# Nanobody variants against a clostridial HIRAN domain-containing protein

The target is a HIRAN domain-containing protein from Clostridia.

Target sequence, possibly a single domain: MDSIYFAITGLNNYYSSKILKPGMIVKLEKDYNNDYDDEAIAVTLPYLGKVGYVANSVGTVPRGCYSAGRLYDKFGSYAYAAVKFVGKDFAIAEFLEDDFIKITIKFKLKEKRRKKHKNKA

Starting nanobody, numbered sequentially rather than by an antibody scheme: EVQLVESGGGVVQPGGSLRLSCAASGFSIRVFTMYWYRQAAGIERELIASITPLGGTYYVDSVKGRFTISRDNSENTMYLQMNSLRAEDTGLYYCAARYLDLDILFLYQYWGQGTLVTVSS

Modelled complex:
């Protein structure tokens, strides 16, 4: 099961790379307002909104990373990724598969039920 | 200080068995998905097995039926039982741990240093 990596670019048009650190979760949202021939994927954070875009040009997609075009069909309206490396004007993130997210949610719900039983004693 | 420490590696003949341990300190493995990776000389590290907090398991085809991953949360330790070992199983074996904290939107990930397994006659 191979990890999927991608680059976050355009950070200096928003809040720069300074707002990102390894381990942070970012949201991926398809940017339908950029016309239908653009595979634009916006990267967002809570409260801040857009903080960059997934790289999608030959000059910006690093070796070993997916372009936005390759990533576009891997998710529906939105997905999540974890920041792995923060450069001066870009970052690298790992795409989080739905199965990993679902396992995390299932465990969190089971933990809430366990804590509820403990508190009733 | 967070640590993962692998042990149980060694030299074994083809057809033999080894049991690897991954002992965690500085955090509880209870909420983490735990992973075994293997790296042979000149090859990229490959995922070979994982076990979720709820006990779900995954194995790569090359080890399925021969290797068994398990966890003991009370001992804060994960195990890999390796049976019917082959020369191709030779390599450095790493454990890893991942936990997605949905409350703060953060991915925790830790790596061990590895334990060497050599399968030779």
């Amino acid at each position: 099961m191979d990890s999927i990596y991608f680059a976050i670019t355009g950070l200096n048009n928003y809040y720069s790379s300074k707002i990102l650190k390894p381990g942070m979760i970012v949201k991926l949202e398809k940017d339908y307002n950029n016309d239908y021939d653009d595979e634009a994927i916006a990267v967002t954070l809570p409260y801040l909104g857009k903080v960059g875009y997934v790289a999608n040009s030959v000059g910006t997609v690093p070796r070993g990373c997916y372009s936005a075009g390759r990533l576009y069909d891997k998710f529906g309206s939105y997905a999540y990724a974890a920041v792995k490396f923060v450069g001066k004007d870009f970052a690298i993130a790992e795409f989080l598969e739905d199965d990993f997210i679902k396992i995390t949610i299932k465990f969190k719900l089971k933990e809430k039920r366990r804590k509820k039983h403990k508190n009733k004693a | 200080e967070v640590q993962l420490v692998e042990s149980g590696g060694g030299v074994v003949q083809p057809g033999g068995s080894l049991r690897l341990s991954c002992a965690a300190s500085g955090f509880s493995i209870r909420v983490f998905t735990m992973y075994w990776y293997r790296q042979a000389a000149g090859i990229e590290r490959e995922l070979i097995a994982s076990i979720t907090p709820l006990g779900g398991t995954y194995y790569v085809d090359s080890v399925k039926g021969r290797f068994t991953i398990s966890r003991d949360n009370s001992e804060n330790t994960m195990y890999l039982q390796m049976n019917s070992l082959r020369a191709e199983d030779t390599g450095l074996y790493y454990c890893a741990a991942r936990y997605l904290d949905l409350d703060i939107l953060f991915l925790y990930q830790y790596w061990g240093q590895g334990t060497l397994v050599t399968v030779s006659s």

All structures and binding outcomes here are computational predictions, and none has been measured.

## Trial 1: L105F

L105, in the binder's CDR3, becomes phenylalanine. The leucine rests against target I25, and their backbones share a hydrogen bond. The variant scores below the starting design, which remains the current lead. No reliable binding mode emerges, so the new contacts are unknown. A rigid ring may fit less well than leucine beside this target strand.

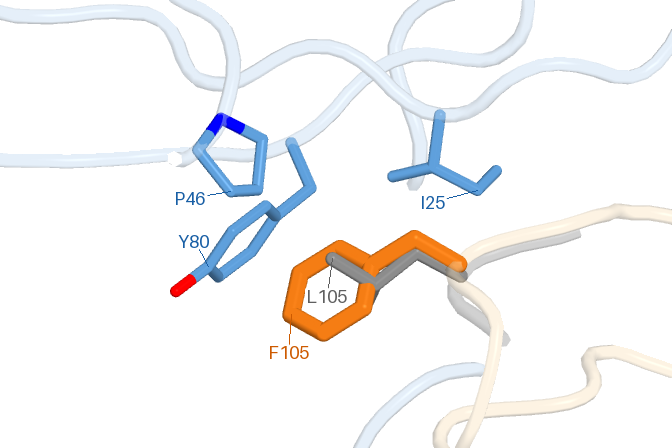
L105F near target I25, P46 and Y80, with the old side chain in gray, the new one in orange and target residues in blue. The close-ups each come from a single predicted structure, whose polar contacts are dashed; a bond that most other predictions lack is treated as absent in the text.

## Trial 2: Y35F/L107V

Binder Y35 in CDR1 only grazes target F100. Binder L107 in CDR3 lies against target A82 and F100 and forms a backbone hydrogen bond with target G23. Together, Y35F and L107V are predicted to be strongly deleterious. The complex cannot be modelled with confidence. Valine may be too short to fill the leucine's space, but the loss of the tyrosine hydroxyl could also matter.

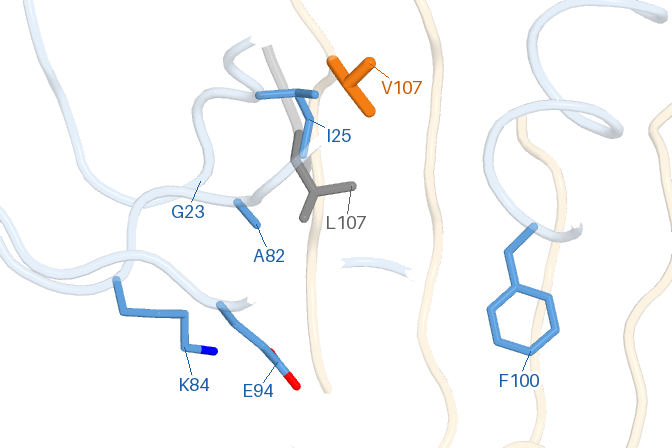
L107V among target G23, I25, A82, K84, E94 and F100.

## Trial 3: Q109E

Q109E puts a negative charge on a CDR3 residue that hydrogen-bonds to target K84. The mutation is predicted to stabilize the complex and is carried forward in the current lead. The hydrogen bond becomes a salt bridge, the likely source of the gain, since glutamate complements the lysine's charge with almost no change in shape. Elsewhere, binder L100 picks up target I101, and binder L102 loses target I105.

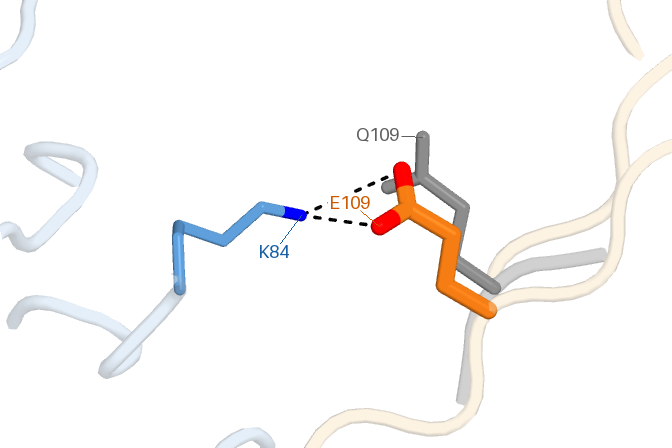
Q109E beside target K84.

## Trial 4: L54Q

Glutamine replaces L54 in CDR2, which lies against K106, F107 and K110 on a target helix. This variant scores below the current lead. The glutamine keeps target F107 and hydrogen-bonds to the backbone of target I103, but loses both lysines, while binder L100 loses target I101. The new hydrogen bond apparently does not make up for leucine's nonpolar contact with the long lysine side chains.

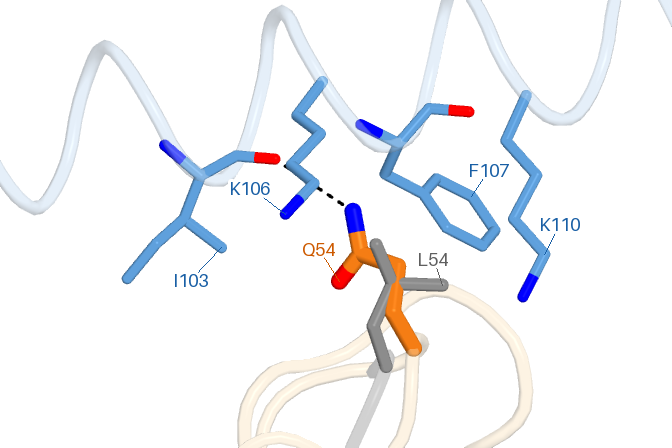
L54Q with target I103, K106, F107 and K110.

## Trial 5: F106L

Binder F106 in CDR3 covers target G23 and M24 in the current lead. Changing it to leucine is predicted to be deleterious. The leucine reaches only target G23, and binder L100 again loses target I101. A broad aromatic ring probably covers this stretch of strand better than a smaller, branched side chain.

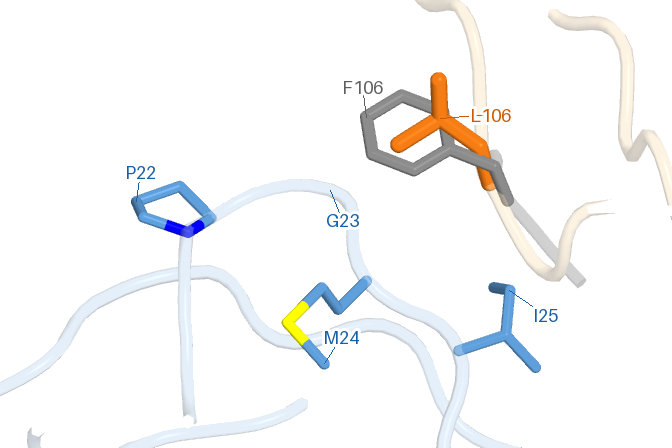
F106L alongside target P22, G23, M24 and I25.

## Trial 6: R98K/L102M

Both mutations fall in CDR3. Binder R98 forms a salt bridge with target E94, touches target F100 and sits near the like charge of target K84, while binder L102 contacts target T104. The pair scores far below the current lead.

Lysine stays near target F100 and K84 but loses the salt bridge, and methionine only brushes target T104 and K108. The shorter lysine may keep arginine's repulsion without its attraction, although the looser methionine could contribute as well.

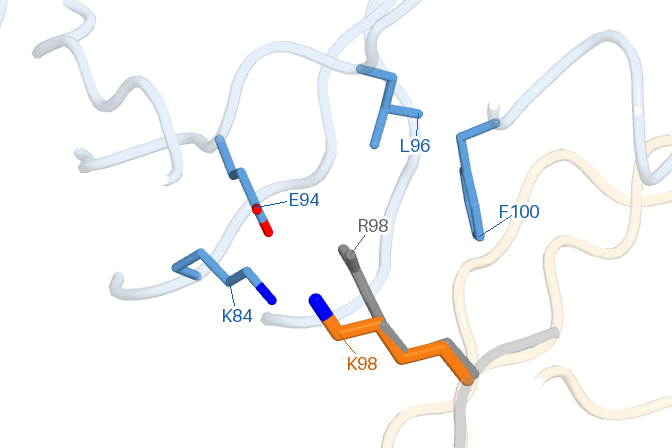
R98K with target K84, E94, L96 and F100.

## Trial 7: P53L/L100I

Binder P53 in CDR2 touches target F107, and binder L100 in CDR3 sits among target I25, F100 and I101. P53L/L100I is predicted to be neutral, and the current lead is unchanged.

Binder L53 adds target I103, while binder I100 keeps target I25 and F100 but not I101. Binder L54 and L102 gain target I103 and I105, respectively, and binder R98 and L105 lose their packing against target F100 and I25. These gains and losses may simply cancel.

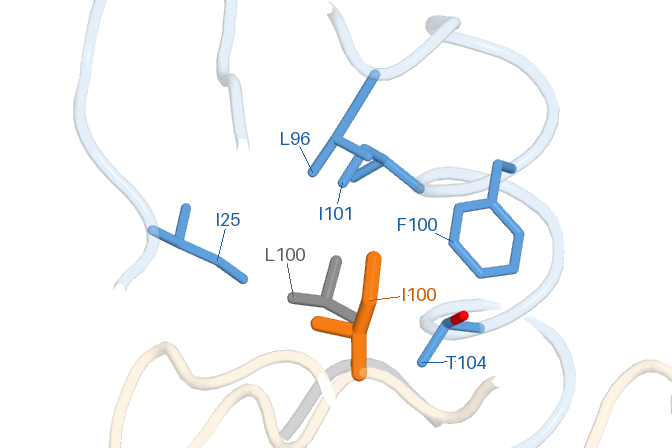
L100I among target I25, L96, F100, I101 and T104.

## Trial 8: R30F/D103E

Binder R30 in CDR1 forms a salt bridge with target E111, close to the like charge of target R114. Binder D103 in CDR3 pairs with target K108. R30F/D103E is predicted to destabilize the complex greatly. The binder's placement is too uncertain to read contacts from. Phenylalanine cannot form a salt bridge, and glutamate holds its charge farther out than aspartate, so either mutation could be responsible.

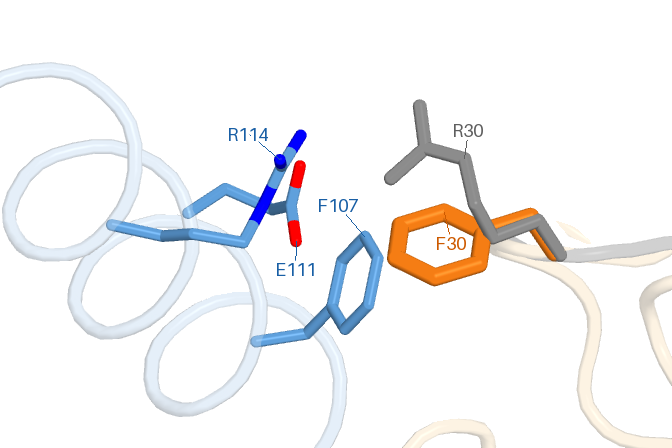
R30F, with the variant laid onto the earlier design's pose, near target F107, E111 and R114.

## Trial 9: L107F

L107F enlarges the binder side chain that sits against target A82 and F100, at a position whose backbone bonds to target G23. The result scores far below the current lead.

The ring keeps those interactions and adds target L96. Binder L102 gains target I105, binder L100 loses target I101, and binder R98 is no longer close to target K84. These contacts do not explain so large a drop, though the site may be sized for leucine.

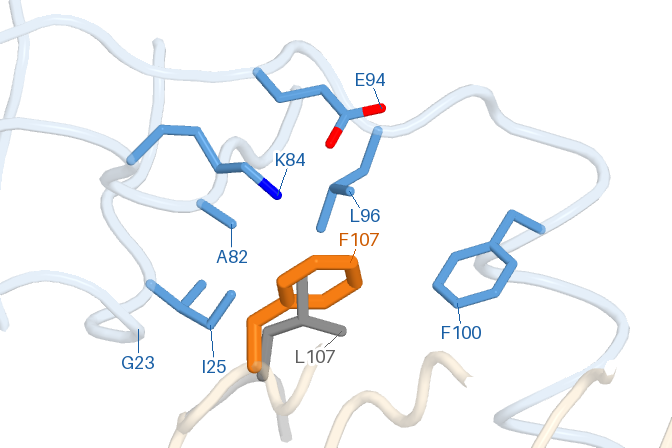
L107F among target G23, A82, K84, E94, L96 and F100.

## Trial 10: R30L

R30L removes the binder's positive charge beside target E111 and R114. On its own, this mutation is predicted to be strongly deleterious. Leucine makes only glancing contact with target F107, and binder R98 and L100 lose target F100 and I101, respectively. The salt bridge to target E111 seems to be worth much more than any relief from repulsion by target R114.

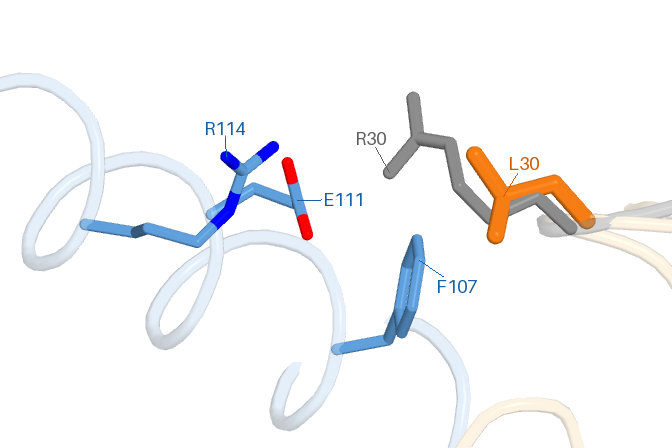
R30L near target F107, E111 and R114.

## Trial 11: L100F/D103W

Aromatic residues replace binder L100, which contacts target I25, F100 and I101, and binder D103, the partner of target K108. The variant scores far below the current lead. It yields no trustworthy model of the complex. Tryptophan cannot keep the salt bridge and either ring might crowd the interface, but this trial cannot separate those effects.

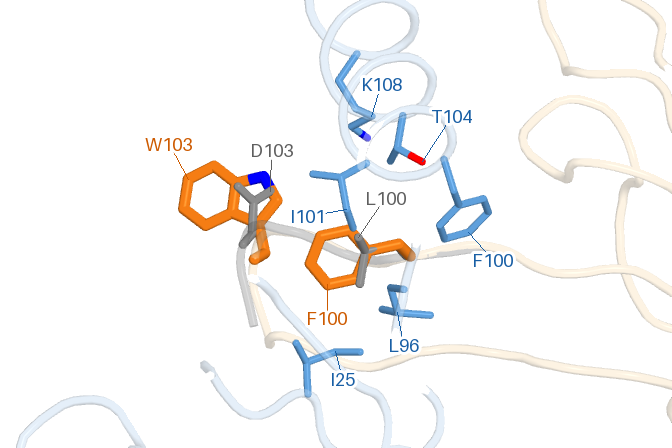
L100F/D103W with target I25, L96, F100, I101, T104 and K108.

## Trial 12: R98T

Threonine replaces binder R98, which bridges to target E94 and lies against target F100, near target K84. The mutation is predicted to destabilize the complex severely. With no dependable structure, the reason rests on chemistry: a short, neutral side chain probably cannot replace arginine's reach and charge. That reading also fits the salt bridge lost with lysine in trial 6.

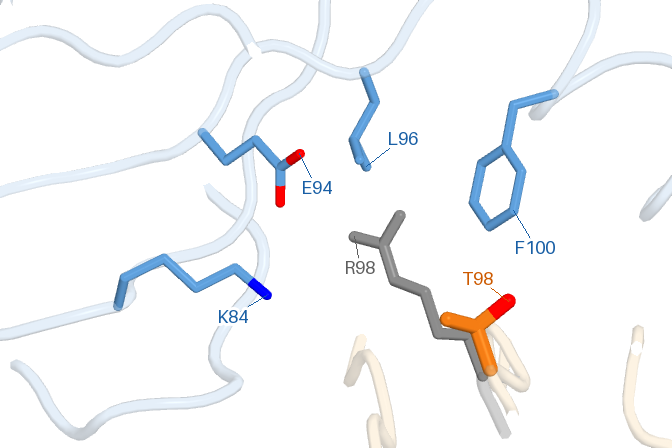
R98T with target K84, E94, L96 and F100.

## Trial 13: L54E

L54E places an acid where the binder's leucine meets target K106, F107 and K110. It scores below the current lead. Glutamate retains only target F107 and forms no salt bridge with either lysine. Binder L102 gains target I105, while binder R98 and L100 lose target F100 and I101. As with glutamine, the lysines appear to serve here as a packing surface more than as charge partners.

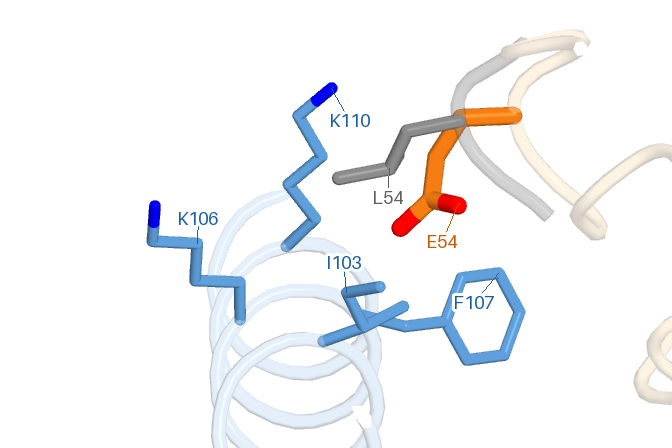
L54E beside target I103, K106, F107 and K110.

## Trial 14: L54R/R98K

Binder L54, against target K106, F107 and K110, becomes arginine, and binder R98, paired with target E94, becomes lysine. The combination is predicted to be highly deleterious. The binding mode is unresolved. Arginine could be repelled by the target lysines, and R98K may again forfeit the salt bridge, but neither mutation is tested alone.

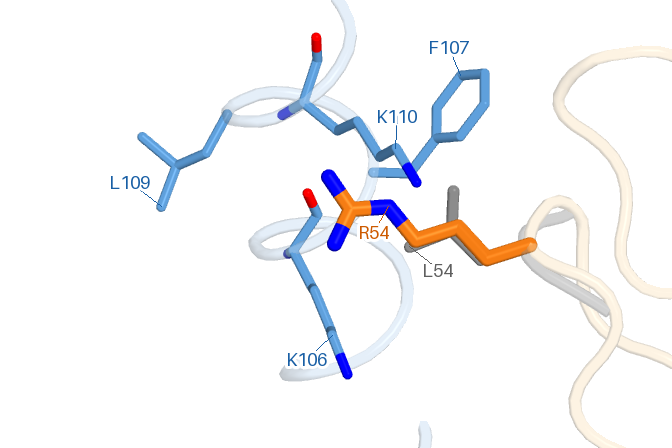
L54R, with the variant laid onto the earlier design's pose, near target K106, F107, L109 and K110.

## Trial 15: T52N

Asparagine replaces T52 in CDR2, which touches target I103. The variant scores far above the current lead and takes its place, carrying T52N/Q109E.

The asparagine still touches target I103. Binder L54 now reaches that residue too, and binder L102 regains target I105, while binder R98 and L100 lose target F100 and I101. Similar shifts occur in neutral and deleterious variants, so they do not account for the gain. Asparagine may favor a CDR2 shape that suits the target helix.

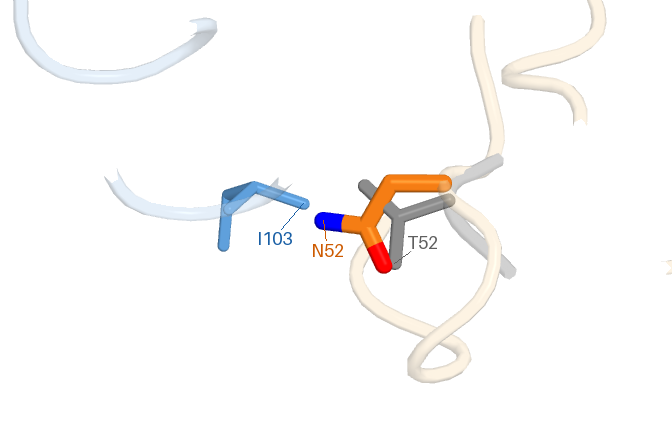
T52N beside target I103.

## Trial 16: V31P/Y99F

Binder V31 in CDR1 leans on target F107, whereas binder Y99 in CDR3 has no consistent contact with the target. V31P/Y99F is predicted to be beneficial, and both mutations join the current lead.

Proline keeps the contact with target F107, binder F99 still has no stable partner, and binder P53 gains target I103. Proline might stiffen CDR1 in a useful shape, or removing the hydroxyl might help CDR3 settle. The credit cannot be assigned to either alone.

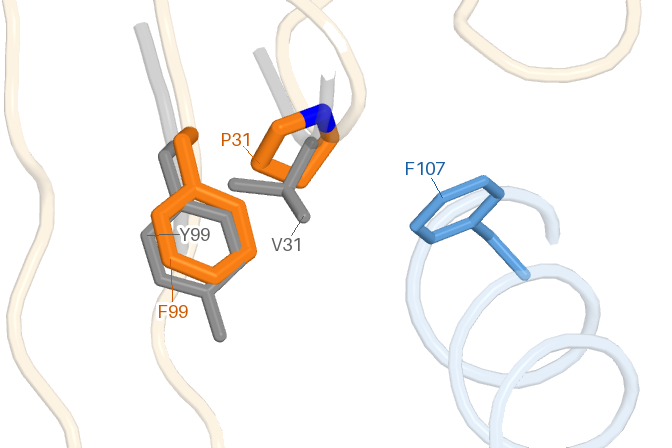
V31P/Y99F with target F107.

## Trial 17: Y58Q

Y58 in CDR2 rests on target M1 and is changed to glutamine. The effect is predicted to be neutral, so the current lead keeps its tyrosine. Glutamine only skims target M1, which suggests that this contact at the end of the target chain contributes little.

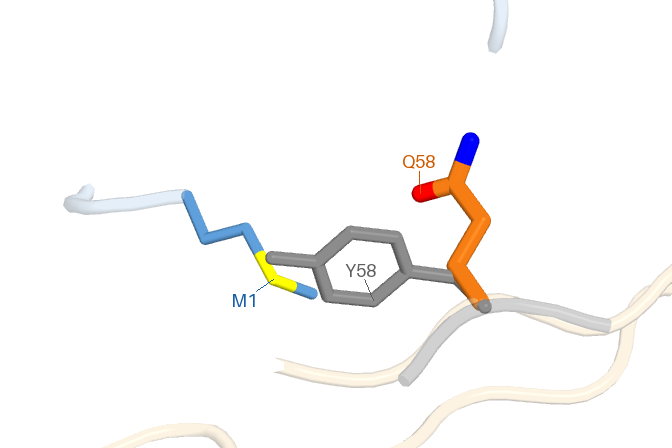
Y58Q near target M1.

## Trial 18: R30D/L54Y

R30D reverses the binder charge that pairs with target E111 near target R114. L54Y enlarges a binder residue that now contacts target I103, K106 and F107. This variant scores far below the current lead.

Aspartate loses the salt bridge and scarcely reaches target F107. Tyrosine keeps leucine's contacts, adds target K110 and hydrogen-bonds to the backbone of target K106 and F107. Given the result for R30L, the missing arginine is the likelier cause, and the tyrosine's own effect remains unknown.

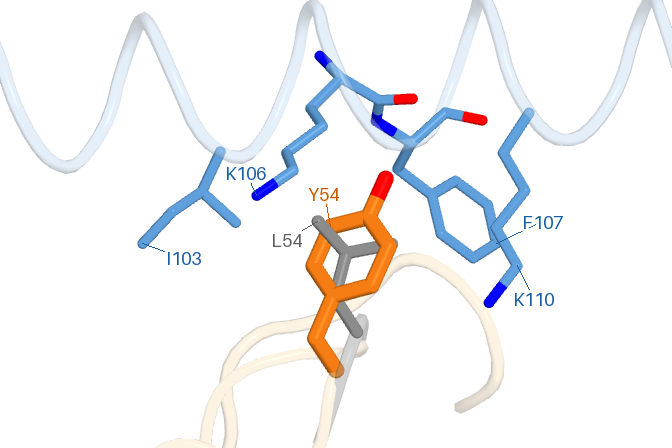
L54Y with target I103, K106, F107 and K110.

## Final design: V31P/T52N/Y99F/Q109E

The best design overall comes from trial 16. It scores far above the starting nanobody, and its interface is predicted with confidence.

Final sequence: EVQLVESGGGVVQPGGSLRLSCAASGFSIRPFTMYWYRQAAGIERELIASINPLGGTYYVDSVKGRFTISRDNSENTMYLQMNSLRAEDTGLYYCAARFLDLDILFLYEYWGQGTLVTVSS

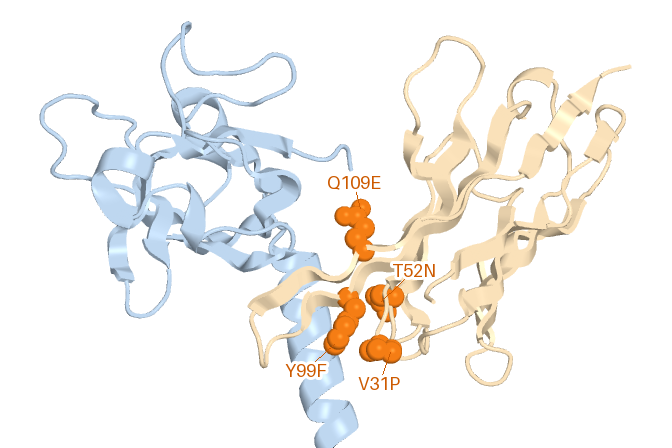
The whole final complex, with the target in pale blue, the binder in pale orange and the side chains that differ from the start as orange spheres.

## What this target wants from a binder

The predictions favor nonpolar contacts supported by matched charges. Binder R30 pairs with target E111, binder R98 with target E94, binder D103 with target K108, and binder E109 with target K84. Both arginines appear important, since replacing either alone with a neutral residue carries a large predicted cost. Glutamate is preferred to glutamine at binder position 109, even with target E94 nearby. The case for binder D103 is less direct, because it changes only alongside other mutations.

In CDR3, the models favor leucines at 105 and 107, whose backbones bond to target I25 and G23, with a phenylalanine between them. Binder L100 and L102 extend the nonpolar surface over target I25, F100, T104 and I105, and isoleucine at binder position 100 is tolerated in combination with P53L.

Against target I103 and F107 on the helix, the favored binder residues are N52, P53 and a nonpolar L54, with P31 supported only as a pair with F99. Binder position 58 appears more forgiving.

The predictions argue against removing the salt bridges, placing glutamine or glutamate at binder position 54, shrinking binder F106 to leucine, or enlarging binder L105 or L107 to phenylalanine. An added contact or hydrogen bond does not by itself mean better predicted binding.